The target is a bacterial protein containing a DUF4258 domain.

Target sequence: MKTTKYFKATRIRPDRKIIKDEWIQYVVQHPEREQIQTDGRIKRWARIEEMEGRYLRVILLADGETIHNVFFDRGFKP

Starting minibinder, 75 residues: SEKERQLATIERFVKEADTPHEREFFRLTLAFMKNKKKMTPESIRRYRYAQDKVPGEEVPEEDFRINLEFLRNFQ

The two are predicted to dock like this:
Amino acid sequence: MKTTKYFKATRIRPDRKIIKDEWIQYVVQHPEREQIQTDGRIKRWARIEEMEGRYLRVILLADGETIHNVFFDRGFKP
Amino acid sequence: SEKERQLATIERFVKEADTPHEREFFRLTLAFMKNKKKMTPESIRRYRYAQDKVPGEEVPEEDFRINLEFLRNFQ
């Protein structure tokens, strides 16, 4: 799993440590919604069953592989 | 220790930053972690600005608050 420095830096926080790599990979592979930003970055969302169906947002670089940011998106409306 | 490893990682990212905004974000992160900079309204505004420029999308207010709390308690 390729990741940016920003991703690695924020991962040290307890609220980011609880986000398992397997959840990130799941969202990347099976998004329920996708948006491509004007700068080419890609936002993907999917529910994580282990977290009571909360939506995890994953932001990818334009290469579609490199993980830049992840967090549970309480504002996301399916 | 884990704290020493975390500090070393951020120190390395300051040196390896790809953009001025990324460098400023890591530099301020490190300064707050080491208690070398006070969290004032001004320094917090600079930190928010730098952080928002790194992801390319404004960071939600709650995420920013959690980050500040983590950094404040790192000391």

The site has two parts. The target's helical stretch from Lys5 to Arg16, interrupted by a loop at Ile12 and Arg13, mixes nonpolar surface with mostly positive charge. Its strands add Arg41, Lys43, Arg57, His68 and Phe71. Every structure and binding effect here is computed rather than measured. Each mutant is made from, and compared with, the best design so far, called the baseline.

E2R with P55S probably impairs binding severely. The binder's Glu2, in helix 1, forms a salt bridge with target Lys17, while its Pro55, in helix 3, rests on target Tyr6 and makes a backbone hydrogen bond to Arg41. The mutant cannot be placed reliably. Arginine may repel the lysine, and serine offers less nonpolar surface than proline, but the two effects cannot be separated.

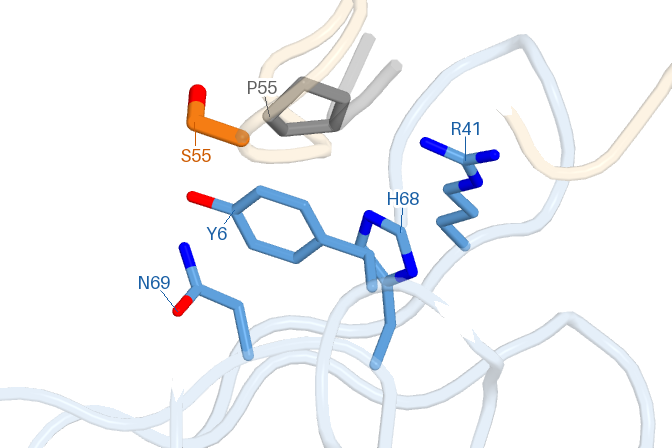
P55S beside target Tyr6, Arg41 and His68, with the old side chain gray, the new one orange and target residues blue. Each close-up shows one of several predicted models, with close polar atoms joined by dashes; the text follows the consensus of the predictions, so the two can differ.

V59M with E62L yields a binder predicted to grip the target far less firmly than the baseline. Binder loop residue Val59 only grazes target Tyr6, and Glu62 in helix 4 only grazes target Arg74. No convincing complex emerges after the swaps, a loss that such light contacts do not explain.

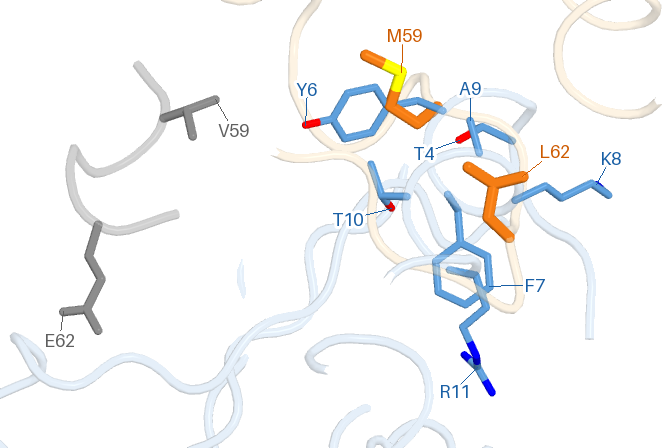
V59M and E62L overlaid on the baseline pose, with target residues Thr4 to Arg11.

For V59M with F70D, the computed verdict is a large loss. Binder Val59 contributes little direct contact, but Phe70 in helix 4 lies against target Ile12, Arg13 and Pro14. Aspartate replaces that broad ring with a small charge that is costly to bury, which may be why the mutant has no dependable pose. V59M could also contribute.

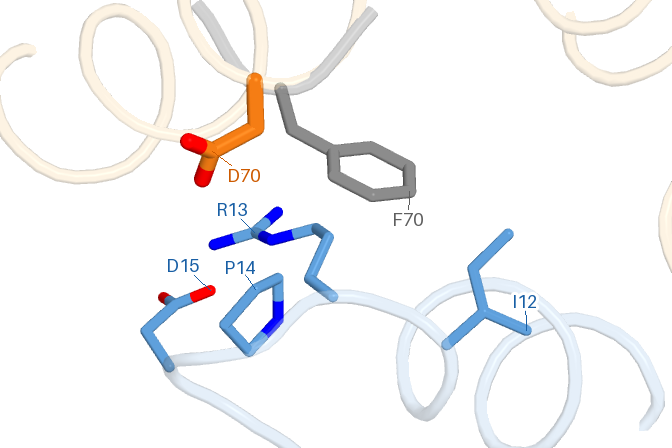
F70D overlaid on the baseline pose, near target Ile12, Arg13 and Pro14.

Under E16S and D63K, predicted affinity falls sharply. Binder Asp63, in helix 4, forms salt bridges with target Arg13 and Arg16, despite the nearby negative Asp15. Lysine loses both and leans on target Phe71, plausibly pushed away by the arginines. Binder Ser16, in helix 1, keeps the backbone hydrogen bond to target Lys5 but loses glutamate's packing there. Elsewhere, binder Glu2 releases target Lys17, and binder Pro55 leaves target Tyr6 and takes over its neighbor Val54's backbone bond to target His68.

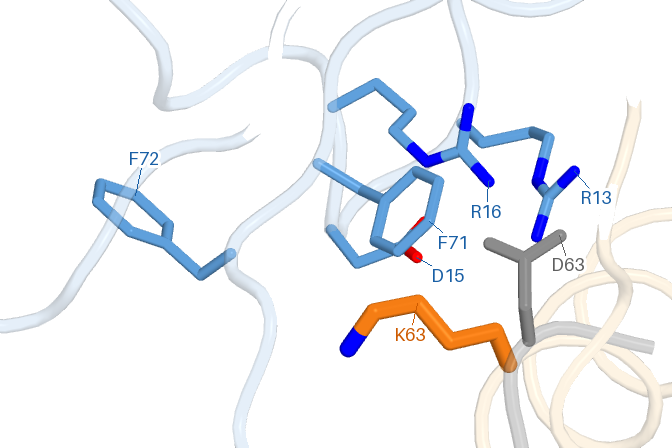
D63K with target Arg13, Asp15, Arg16 and Phe71.

E62Y with F70Q is expected to weaken binding greatly. The binder's Glu62 has only a faint contact with target Arg74 to lose, whereas its Phe70 covers target Ile12 through Pro14. The mutant's placement is uncertain, but flexible, polar glutamine is likely a poor substitute for a flat hydrophobic ring, even without aspartate's charge.

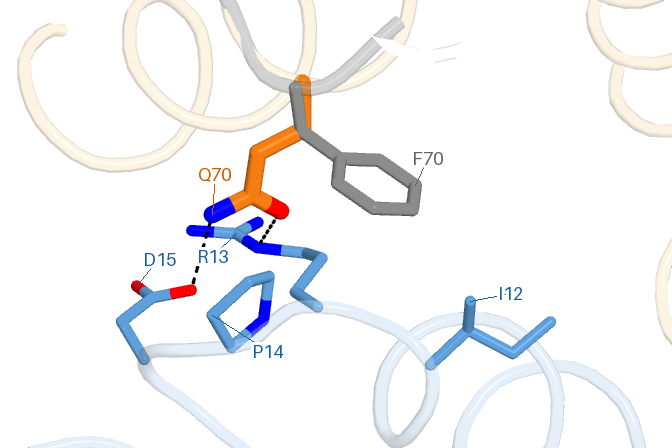
F70Q near target Ile12, Arg13 and Pro14.

D18R with D63Q gives a binder whose modelled grip is much looser than the baseline's. Binder loop residue Asp18 pairs with target Lys5, and binder Asp63 with target Arg13 and Arg16. One swap reverses a charge and the other erases one, and no clear binding mode remains. The likely lesson is that this basic surface needs acidic partners.

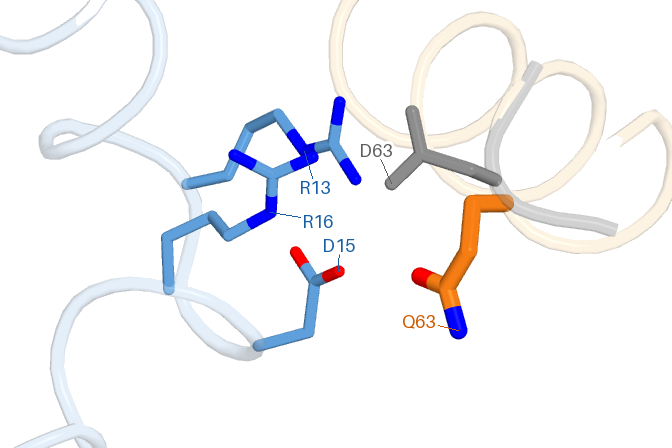
D63Q overlaid on the baseline pose, near target Arg13, Asp15 and Arg16.

For P55G with N67A, the computed verdict is a gain. Binder Ala67, in helix 4, sits against target Arg13 as asparagine does. Binder Gly55 only skims target Tyr6, Arg41 and His68, in place of proline's firmer contacts, and binder Glu16 stops packing against target Lys5. The contacts therefore do not explain the gain. Alanine may steady its helix, or glycine may let the backbone relax. Both swaps enter the baseline.

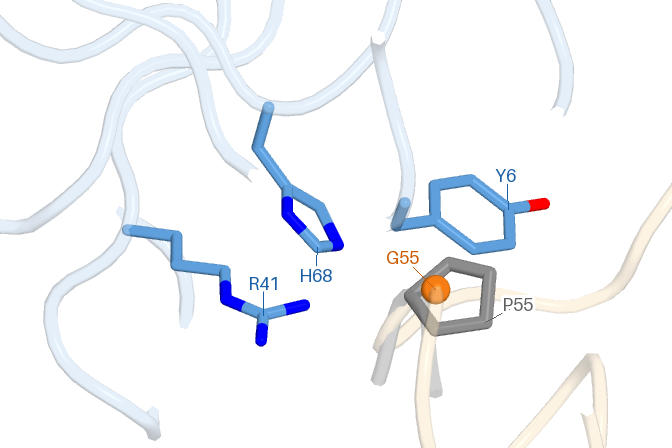
P55G with target Tyr6, Arg41 and His68.

Under F26L and F70V, predicted affinity drops steeply. Binder Phe26, in helix 2, presses on target Lys5 and Ala9, while binder Phe70 covers target Ile12 through Pro14. Both replacements are hydrophobic, yet the mutant finds no trustworthy pose. This suggests that size and shape matter at one or both positions.

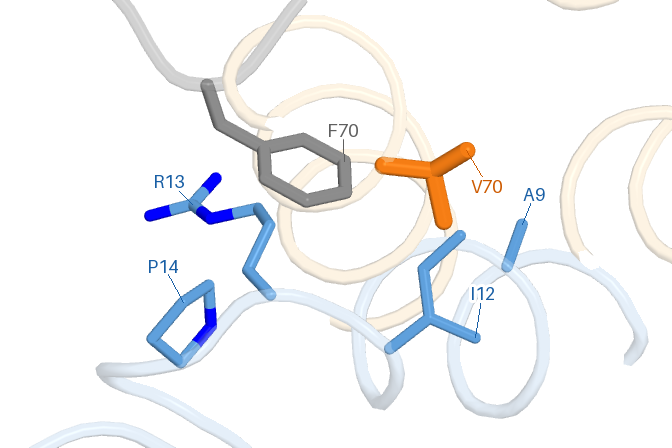
F70V overlaid on the baseline pose, near target Ala9, Ile12, Arg13 and Pro14.

Q6K with E62D is predicted to damage binding badly. Binder Gln6, in helix 1, lies against target Ile12, and in the current baseline binder Glu62 forms a salt bridge with target Arg74. The mutant docks differently, and neither new residue holds a steady contact. Lysine may be unwelcome near a basic surface, and aspartate may be too short to reach the arginine.

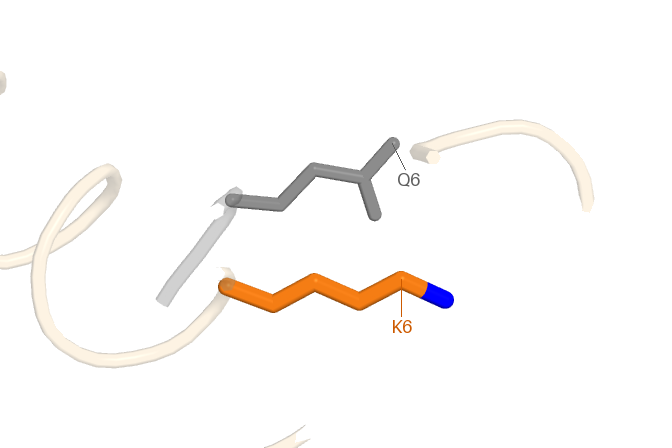
Q6K with the old binder overlaid on the new pose and no target residue close enough to draw.

I66T with A67W yields a binder expected to hold the target less firmly than the baseline. In helix 4, Ile66 rests on target Asp15, whereas the smaller threonine merely brushes Asp15 and Arg13. Binder Trp67 keeps alanine's contact with target Arg13 and adds Ile12. An extra contact thus guarantees nothing: the ring may crowd the site, or threonine may cost packing and helix stability.

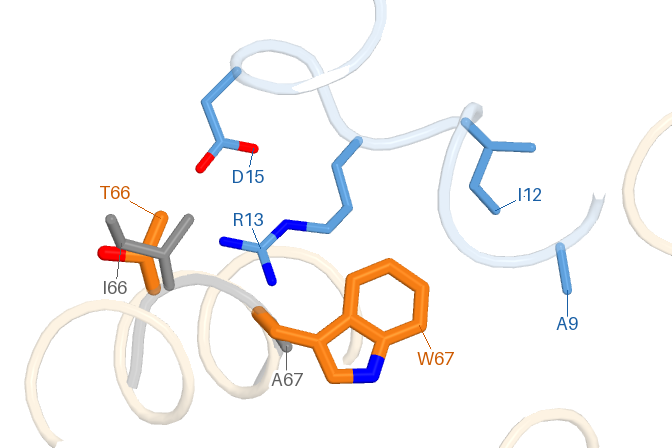
I66T and A67W with target Ala9, Ile12, Arg13 and Asp15.

For Q6V with F13Q, the prediction is a heavy loss. Both swaps fall in the binder's helix 1, where Gln6 meets target Ile12 and Phe13 nestles among target Lys5, Lys8 and Ala9. The hydrocarbon stems of lysines and the methyl of alanine make a good bed for a ring. Glutamine presumably fills it poorly, though the mutant's own contacts are unresolved.

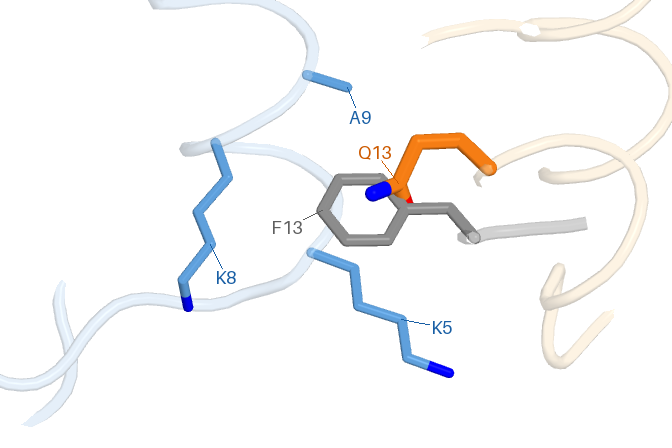
F13Q with target Lys5, Lys8 and Ala9.

Under E22P and E57D, computed affinity moves far downward. Binder Glu22 scarcely reaches target Lys5, but it belongs to helix 2, which proline could distort. Binder loop residue Glu57 pairs with target Arg57 and lies against Ile59 and Phe71 on the strands. Aspartate keeps the charge with less reach. With no reliable pose for the mutant, either explanation remains possible.

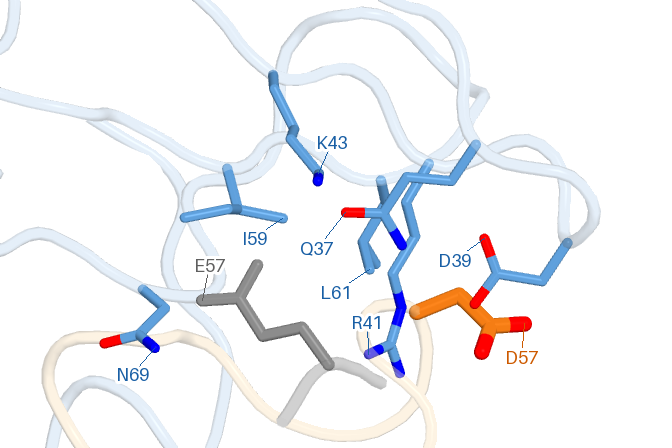
E57D overlaid on the baseline pose, near target Gln37, Arg41, Lys43 and Ile59.

F13Q with M33F is predicted to impair binding greatly. Binder Met33, in helix 2, is only just within reach of target Ile12, and a ring there does not rescue a mutant lacking the ring against target Lys5, Lys8 and Ala9. Both mutants carrying F13Q lack a well-defined complex, which points toward binder Phe13 without isolating it.

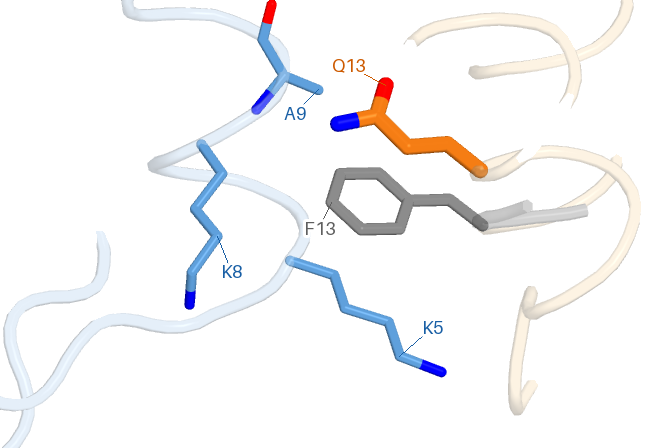
F13Q beside target Lys5, Lys8 and Ala9.

F26V with D63P produces a binder modelled to grip far more weakly than the baseline. Valine shrinks the side chain facing target Lys5 and Ala9. Proline removes the acid that pairs with target Arg13 and Arg16, and may also disturb helix 4. The mutant has no settled position, plausibly because two anchors are altered at once.

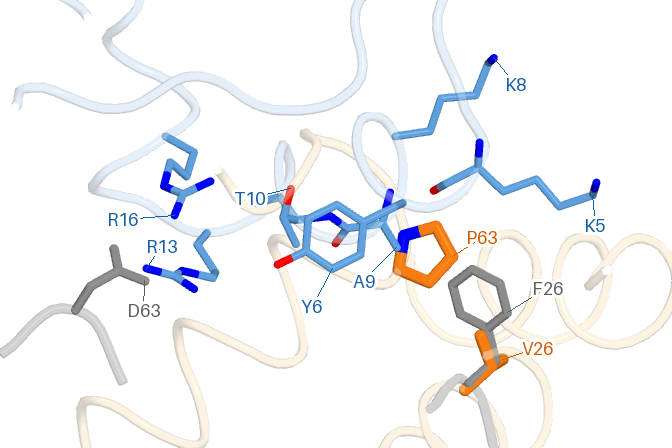
F26V and D63P overlaid on the baseline pose, near target Lys5, Ala9, Arg13 and Arg16.

For L7E with D52E, the predicted verdict is a gain. Neither binder position, 7 in helix 1 or 52 in helix 3, steadily touches the target before or after, so contacts offer no explanation. L7E adds negative charge that may attract the basic site from a distance, and D52E introduces a better helix former. Both swaps join the baseline.

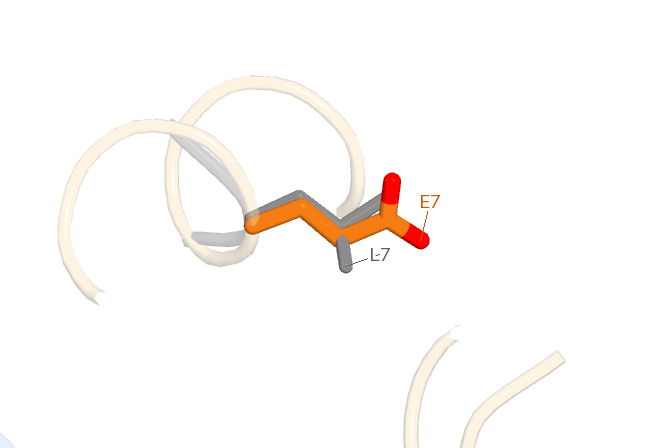
L7E, with no target residue close enough to draw.

Under E22Y and E57L, expected affinity plunges. Binder Glu22 makes only glancing contact with target Lys5, but binder Glu57 now forms salt bridges with target Lys43 and Arg57. Leucine cannot make these, and no credible complex is found. Removing two acids from a binder facing so much positive charge is a likely cause.

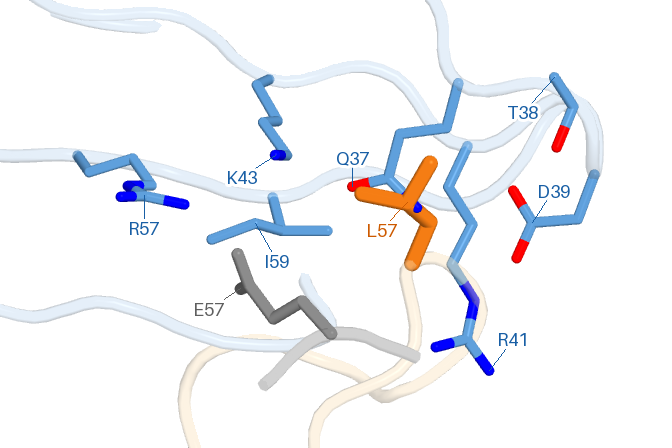
E57L overlaid on the baseline pose, near target Arg41, Lys43, Arg57 and Ile59.

The best design carries L7E, D52E, P55G and N67A. It is predicted to bind far better than the start, and its interface is modelled with confidence.

Final sequence: SEKERQEATIERFVKEADTPHEREFFRLTLAFMKNKKKMTPESIRRYRYAQEKVGGEEVPEEDFRIALEFLRNFQ

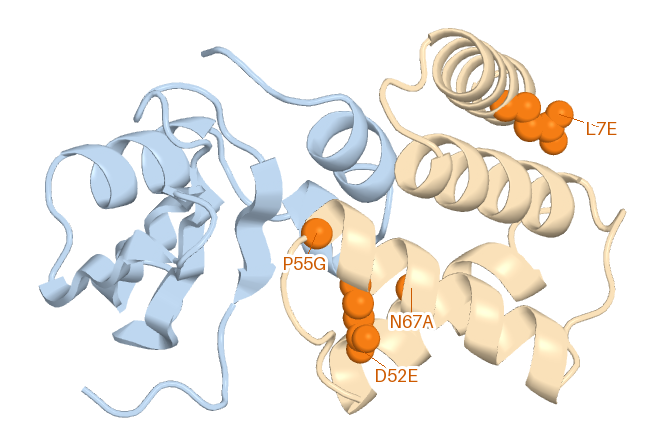
The whole final complex, with the target pale blue, the binder pale orange and side chains that differ from the start as orange spheres.

Against this target, the predictions favor aromatic rings for packing and acids for the surrounding positive charges. Binder Phe13 and Phe26 cover target Lys5 and Ala9, and binder Phe70 covers target Ile12 through Pro14. Target Tyr6 is held by binder Phe25, Val54 and a hydrogen-bonding Gln51. Among the binder's acids, Asp18 pairs with target Lys5, Glu57 with target Lys43 and Arg57, and Asp63 with target Arg13 and Arg16.

Around these anchors, the predictions favor the small Gly55 and Ala67 together, and glutamates together at binder positions 7 and 52, outside the contact surface. They disfavor mutants that shrink the rings at 13, 26 or 70 or make them polar, that reverse, neutralize or shorten the paired acids, or that put proline at helical positions 22 or 63. They also prefer Ile66 with Ala67 to threonine with tryptophan. Because every swap comes with a partner, each preference at a single position remains an inference.